Designing a minibinder against a Planctomycetia plasmid stabilization system protein

The site posed a problem of mixed chemistry. A helical surface of alanines and leucines lay beside a strand, with lysine, arginine and glutamate nearby. A partner had to cover greasy patches and satisfy backbone hydrogen bonds without leaving charges stranded. The target was a plasmid stabilization system protein from Planctomycetia, and the binder had 79 residues. Every structure and binding outcome described here was computed, and none was measured.

Target sequence: MGLQLRILPRAEHDAQAINDYLYQRTAEGAQRWWLAFEAAVALAAELPQACGLAPEGEATPFEVRQFLFKTRRGRTYRGLFVTVGDELRVLRVRGPGQPPLSEDELA

Starting binder, the first lead: QSATLELLRRFLAELEALSAALDDDDDDFEVEPPPDDVDPSEETIIAAYRLAMSERGSSRGRVVIRYAAALLRRFLRRQ

Modelled complex:
């Protein structure tokens, strides 16, 4: 049984910013990225315990996990999430090569 | 030797056969398995297999089959 997905405002903003950036290169690339993001977050909600721990969790009192995804020819992106009750809450979405976030940046 | 491990090897063979039958697509994407330092439980591995089998006829099924196969392959390699 999968968790209920909740994409928090900062994560929505992150995803939109990445999509806008990619759109400047091609509309098709941005579309493929968005589909990859949607599929990855849905899969994480079904199988949260298959996802690894995010390094950001070392700076917090709670467990932060991550899902990893990419388009066929793209670079790897990360979605950061926590589980609370029956919800999977996506906190942030990170681009390739971005350093781990501080605790303030996760809240 | 273990009946559970033999069953999981059969699951992996099934997933790999399904994966080999999938065509490449320009719209394809992947959800990457976690780094090698993550060791999902047997329960999680079985759940991934069940999800892949339930989705095998759908477009999302391509992603789930590949993901489940990667997880199961890693799990069995470590046994």
């Amino acid at each position: 049984m999968g968790l209920q997905l909740r994409i928090l405002p900062r994560a929505e903003h992150d995803a939109q910013a990445i999509n806008d950036y990619l759109y400047q290169r091609t509309a098709e690339g941005a579309q493929r990225w968005w589909l990859a993001f949607e599929a990855a977050v849905a899969l994480a909600a079904e199988l949260p315990q298959a996802c690894g721990l995010a390094p950001e969790g070392e700076a917090t009192p709670f467990e932060v996990r991550q899902f990893l995804f990419k388009t066929r020819r793209g670079r790897t992106y990360r979605g950061l999430f926590v589980t609370v009750g029956d919800e999977l809450r996506v906190l942030r979405v990170r681009g390739p090569g971005q350093p781990p976030l501080s605790e303030d940046e996760l809240a | 030797q273990s009946a559970t491990l033999e069953l999981l090897r059969r699951f992996l063979a099934e997933l790999e056969a399904l994966s080999a039958a999938l065509d490449d697509d320009d719209d394809d994407f992947e959800v990457e398995p976690p780094p090698d330092d993550v060791d999902p439980s047997e329960e999680t591995i079985i759940a991934a297999y069940r999800l892949a089998m339930s989705e095998r006829g759908s477009s999302r099924g391509r992603v789930v089959i590949r993901y489940a196969a990667a997880l199961l392959r890693r799990f069995l390699r470590r046994q």

Round 1. The binder received glutamine in place of Asp24, which grazed target Arg72, and leucine in place of Tyr67, which lay against target Leu43, Leu47 and Ala50 from the third helix. Predicted binding was weaker, and the lead stood. Gln24 made no lasting contact, and Leu67 reached only Leu43. The smaller side chain probably left part of the hydrophobic patch uncovered, though the lost charge may also have mattered.

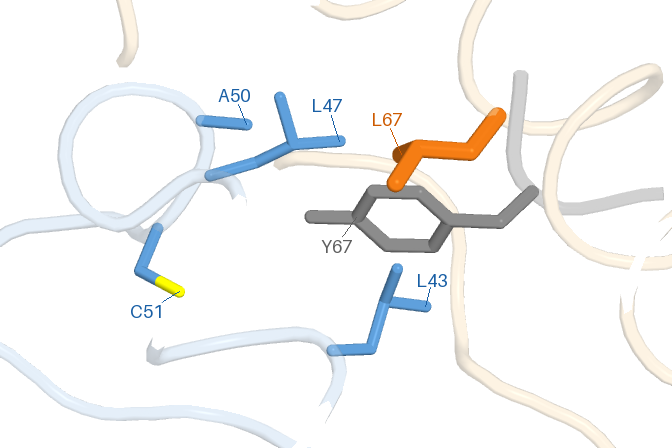
Leucine (orange, new) in place of binder Tyr67 (gray, old), with target Leu43, Leu47, Ala50 and Cys51 in blue. Only one of the repeated predictions is pictured each time, with dashes for its possible hydrogen bonds; the discussion ignores those that don't recur across predictions.

Round 2. Threonine went in place of Val31, a binder strand residue resting on target Ala40 and Leu43, and phenylalanine in place of Leu71, which brushed target Ala50. The variant came out far behind in the prediction and could not be placed reliably. A hydroxyl on a nonpolar surface or an oversized ring might have been responsible.

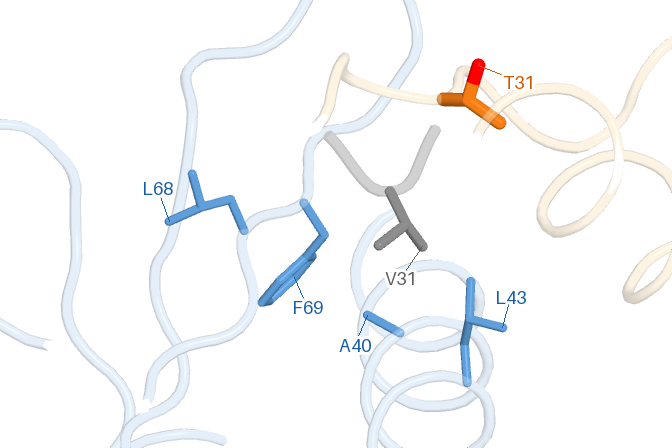
Threonine in place of binder Val31, overlaid on the earlier pose near target Ala40, Leu43, Leu68 and Phe69.

Round 3. This round put threonine in place of the binder's Pro33, a loop residue skimming target Leu68, and lysine in place of Tyr67, on the target's Leu43, Leu47 and Ala50. Predicted affinity was much lower, with no trustworthy arrangement of the chains. Burying a charge among leucines would be costly, and removing the proline may have loosened the loop.

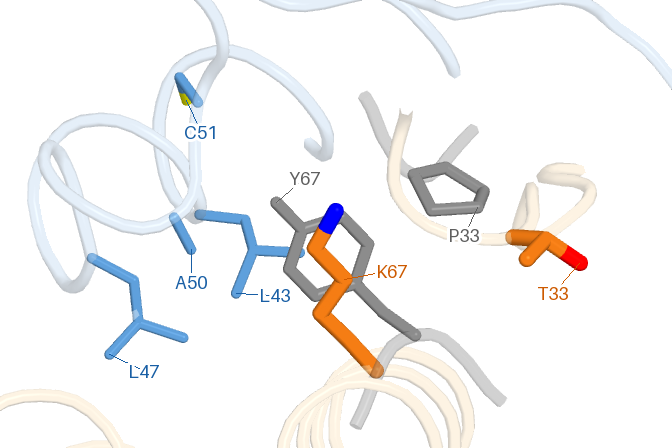
Lysine in place of binder Tyr67 and threonine in place of Pro33, with target Leu43, Leu47 and Ala50.

Round 4. The mutations were threonine in place of Asp27, in slight contact with target Arg32, and glutamate in place of Leu51, which leaned on target Glu46 and Leu47 from the binder's second helix. Predicted binding was greatly reduced, and the pose was uncertain. Plausibly, the new glutamate both gave up hydrophobic contact and repelled Glu46.

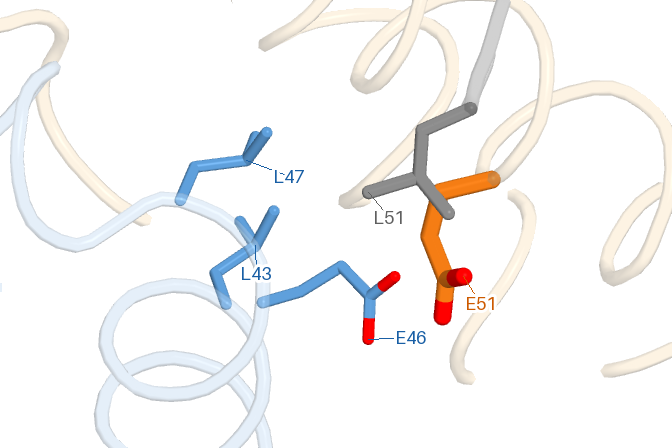
Glutamate in place of binder Leu51, with target Leu43, Glu46 and Leu47.

Round 5. Histidine was tried in place of Glu32, with methionine in place of Ala48. Binder Glu32 had paired backbones with target Leu68, touched Lys70 and hydrogen-bonded to Thr76, while Ala48 met target Leu47. Predicted binding was essentially unchanged, so the lead stayed. His32 added target Phe69 but lost those hydrogen bonds. Met48 spread onto target Leu43 and Ala50, while binder Val31 left its hydrophobic partners. Gains and losses seemed to cancel.

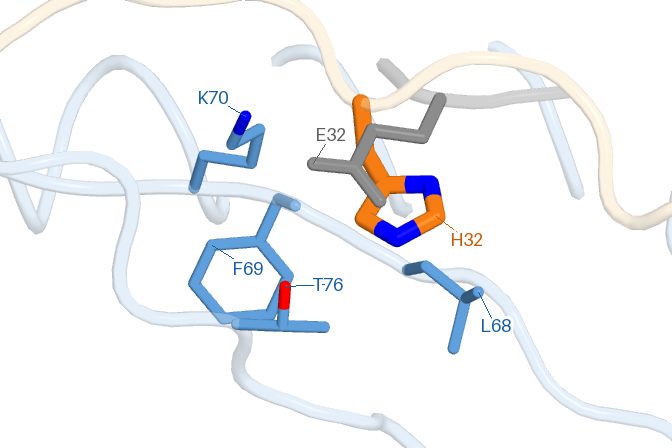
Histidine in place of binder Glu32, with target Leu68, Phe69, Lys70 and Thr76.

Round 6. Next came glutamine in place of Asp28, whose backbone bonded to that of target Arg72, and lysine in place of Phe29, a binder strand residue covering target Leu35, Ala36 and Ala39. The variant was predicted to bind far more weakly, and no dependable pose emerged. Glutamine could in principle keep a backbone bond, so suspicion fell on exchanging the aromatic ring for a charge.

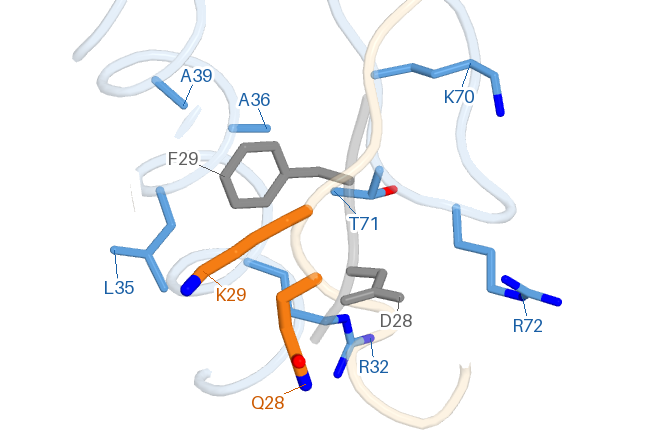
Lysine in place of binder Phe29 and glutamine in place of Asp28, with target Leu35, Ala36, Ala39 and Arg72.

Round 7. The binder took alanine in place of Pro34, which grazed target Ala50 and Gly52, and arginine in place of Ala47, which only brushed the target's Leu47. Predicted binding was stronger, and this became the current lead. Arg47 formed a salt bridge with target Glu46, hydrogen-bonded to the backbones of Met1 and Glu46, and lay along Leu47. Ala34 remained peripheral, so the likelier contributor was arginine, whose long chain and charged tip suited a leucine beside an acid.

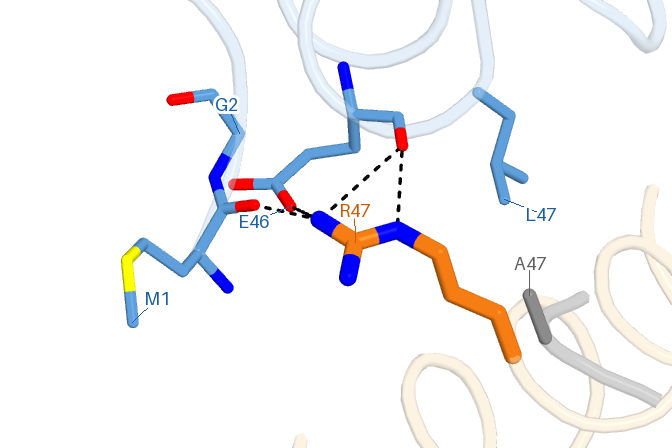
Arginine in place of binder Ala47, with target Met1, Gly2, Glu46 and Leu47.

Round 8. Lysine in place of Phe29, the ring over target Leu35, Ala36 and Ala39, was now paired with tyrosine in place of Pro40, which lightly met target Gln49 and Ala50. Predicted affinity was far lower than the current lead's. Tyr40 rested on Ala50, but Lys29 left the patch for target Arg32, and the binder strand lost its backbone bonds to target Lys70 and Leu68. This suggested that the ring helped hold the strand in position.

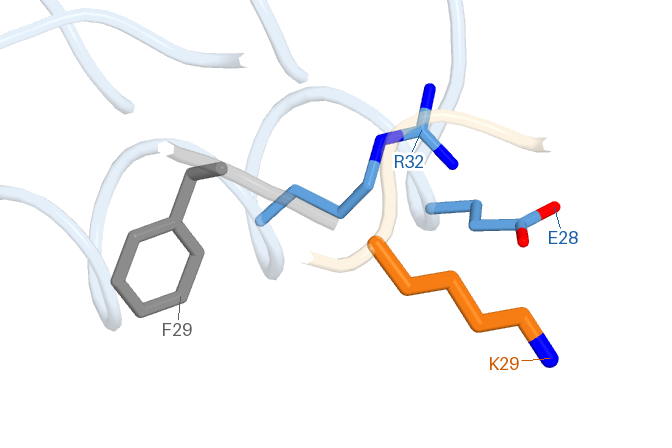
Lysine in place of binder Phe29, with the old binder overlaid on the new pose beside target Glu28 and Arg32.

Round 9. Methionine went in place of Phe29, on that same target patch, and tryptophan in place of Asp36, a binder loop residue with no regular partner. The pair came out far behind in the prediction, without a credible pose. Perhaps a flexible hydrophobic chain could not substitute for a flat ring, although the bulky tryptophan could also have been the cause.

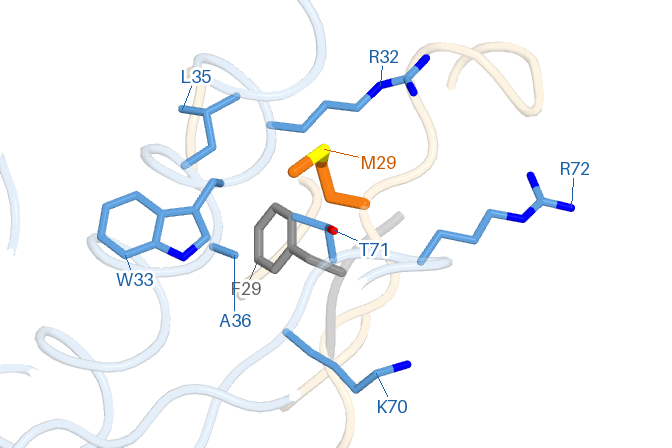
Methionine in place of binder Phe29, with target Arg32, Trp33, Leu35 and Ala36.

Round 10. This variant carried leucine in place of Ala34, which skimmed target Ala50, Cys51 and Gly52, and proline in place of Arg60, at the fringe of target Ala42 and Leu43. Predicted binding was much weaker, and the complex was poorly defined. Proline may have disrupted the binder's third helix, or leucine may have crowded the loop.

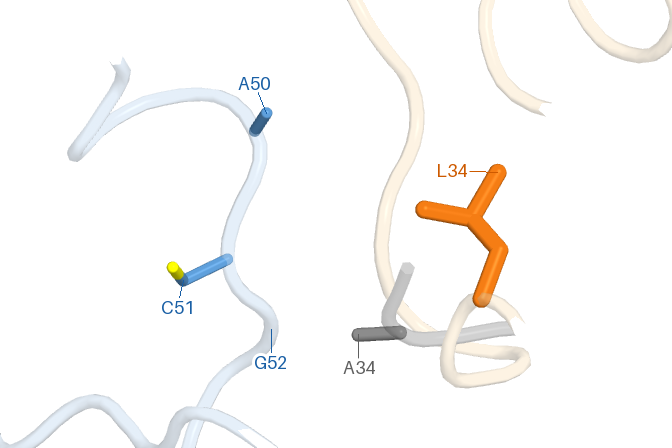
Leucine in place of binder Ala34, overlaid on the earlier pose near target Ala50, Cys51 and Gly52.

Round 11. The binder gained tyrosine in place of Glu30, which paired backbones with target Lys70, and tyrosine in place of Arg47, the salt-bridge partner of target Glu46. Predicted binding was reduced. Tyr30 kept the backbone bond, and Tyr47 touched target Met1 and Leu47 and hydrogen-bonded to Glu46. Both mutations removed a charge that faced its opposite, and the rings apparently did not compensate.

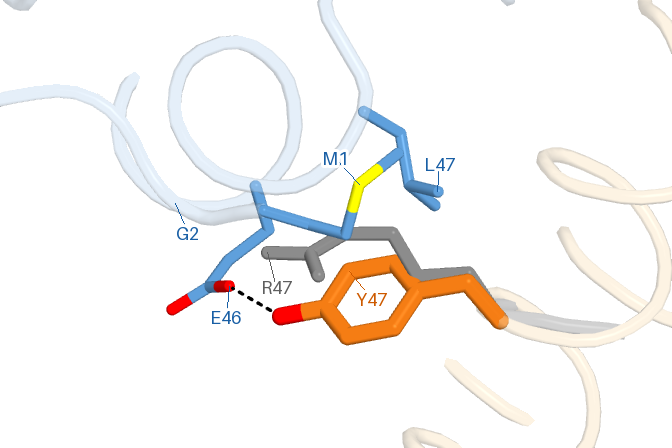
Tyrosine in place of binder Arg47, with target Met1, Gly2, Glu46 and Leu47.

Round 12. Tyrosine was put in place of Glu32, which was bonded to and resting on target Leu68, and glutamate in place of Arg60, marginally near target Ala42 and Leu43. The prediction came out about level, and the current lead was kept. Tyr32 preserved the backbone bond and added target Lys70, while Glu60 had no stable contact. Both positions appeared tolerant, unless their effects offset each other.

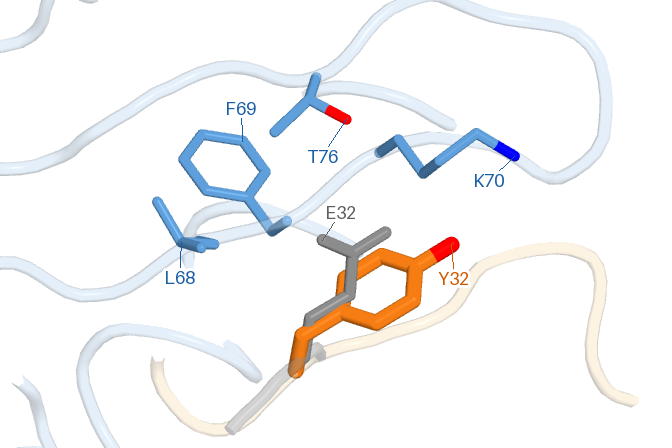
Tyrosine in place of binder Glu32, with target Leu68, Phe69, Lys70 and Thr76.

Round 13. The binder strand received proline in place of Val31, over target Ala40 and Leu43, and glutamine in place of Glu32, the partner of target Leu68. The variant was predicted to bind more weakly. Gln32 retained the backbone bond and reached target Lys70, but Pro31 lost Ala40. Proline, which fits poorly in strands, was the more probable cause.

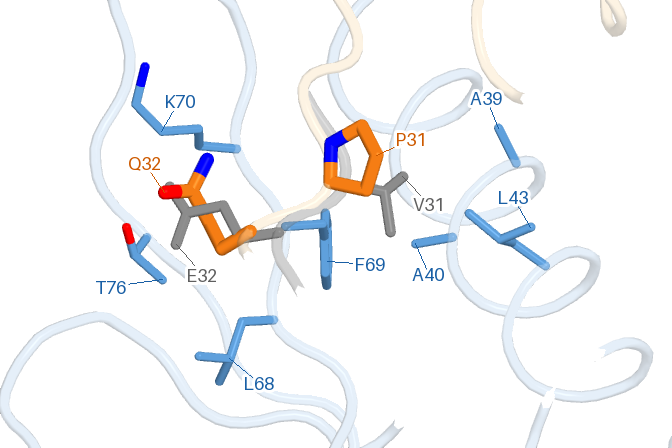
Glutamine in place of binder Glu32 and proline in place of Val31, with target Ala40, Leu43, Leu68 and Lys70.

Round 14. Lysine went in place of Glu30, across from target Lys70, and also in place of Leu71, which by now sat against target Ala50. Predicted affinity was sharply lower, and the binder's position was unresolved. One lysine would have faced a like charge and the other a nonpolar surface, so either could have done the damage.

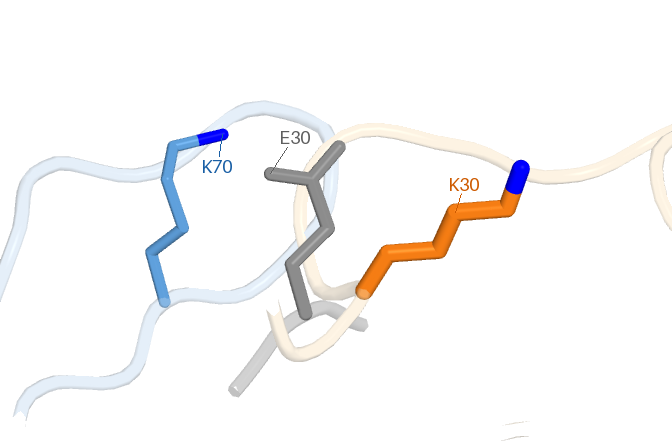
Lysine in place of binder Glu30, overlaid on the earlier pose beside target Lys70.

Round 15. This round introduced leucine in place of Glu32, against target Leu68, and asparagine in place of Asp37, a binder loop residue without a consistent contact. Predicted binding was improved, making this the current lead. Leu32 kept the backbone bond and nestled among target Leu68, Lys70 and Thr76, while binder Asp24 gained a salt bridge to target Arg72. Asn37 stayed unengaged, so leucine's fit against the nonpolar parts of those side chains was the likelier explanation.

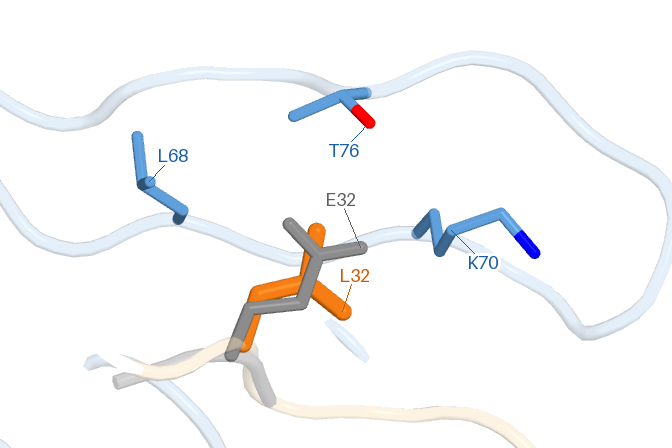
Leucine in place of binder Glu32, with target Leu68, Lys70 and Thr76.

Round 16. The binder's loops took glutamine in place of Asp27, now salt-bridged to target Arg32, and asparagine in place of Val38, which rested on target Gly52. The variant came out ahead in the prediction and became the current lead. Gln27 still touched Arg32 without the salt bridge, and Asn38 had no persistent partner. The contacts did not explain the gain.

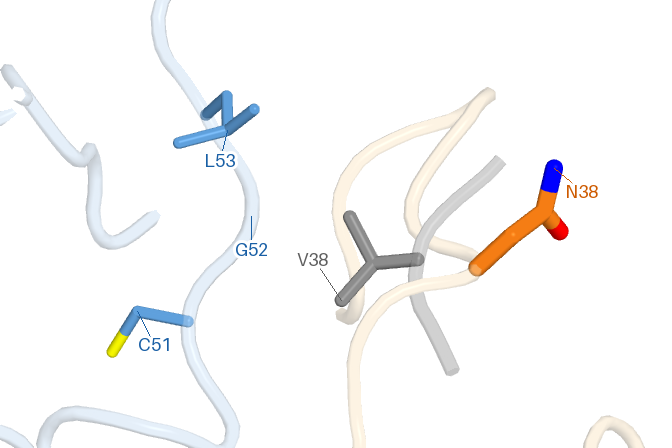
Asparagine in place of binder Val38, with target Cys51, Gly52 and Leu53.

Round 17. Valine returned in place of Asn38, alongside arginine in place of Glu55, and neither outgoing binder residue had held a steady target contact. Predicted binding was weaker. Val38 regained target Gly52, and Arg55 formed a salt bridge with target Glu46, so added contacts again failed to account for the outcome. With the previous round, this hinted that the loop preferred asparagine, though that mutation was never tested alone.

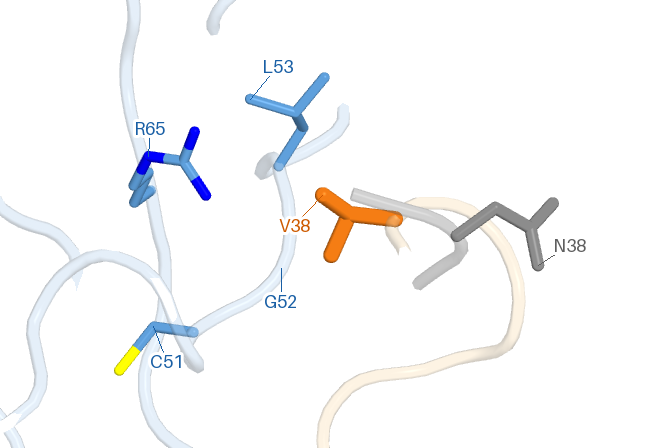
Valine in place of binder Asn38, with target Cys51, Gly52, Leu53 and Arg65.

The best design was the lead from round 16, which carried Gln27, Leu32, Ala34, Asn37, Asn38 and Arg47. It was predicted to bind far more tightly than the starting binder, with a confidently modelled interface.

Final sequence: QSATLELLRRFLAELEALSAALDDDDQDFEVLPAPDNNDPSEETIIRAYRLAMSERGSSRGRVVIRYAAALLRRFLRRQ

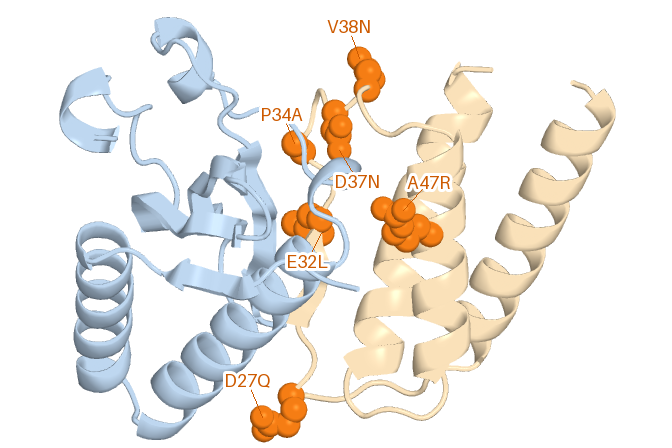
The final complex, with the target pale blue, the binder pale orange and side chains differing from the start as orange spheres.

Because mutations came in pairs, the lessons for single positions remained inferences. The predictions favored a binder whose residues 28, 30 and 32 paired backbones with target Arg72, Lys70 and Leu68. Along that stretch they favored aromatic Phe29 over target Ala36 and Ala39, an acid at 30, nonpolar Val31 on target Ala40 and Leu43, and leucine at 32, the most forgiving strand position. Binder Asp24 and Asp26 complemented target Arg72, and the loop did well with asparagine at 37 and 38.

On the helical side, the predictions favored binder Leu51, Tyr67 and Leu71 covering target Leu47, Leu43 and Ala50, respectively. They also favored arginine at 47 and positive charge near target Glu46, although in the final model binder Arg60 made that salt bridge while Arg47 lay along target Leu47. The things to avoid were charged or polar groups on the hydrophobic patches, like charges facing target Lys70 or Glu46, proline within the strand or a helix, and any replacement tried for binder Phe29.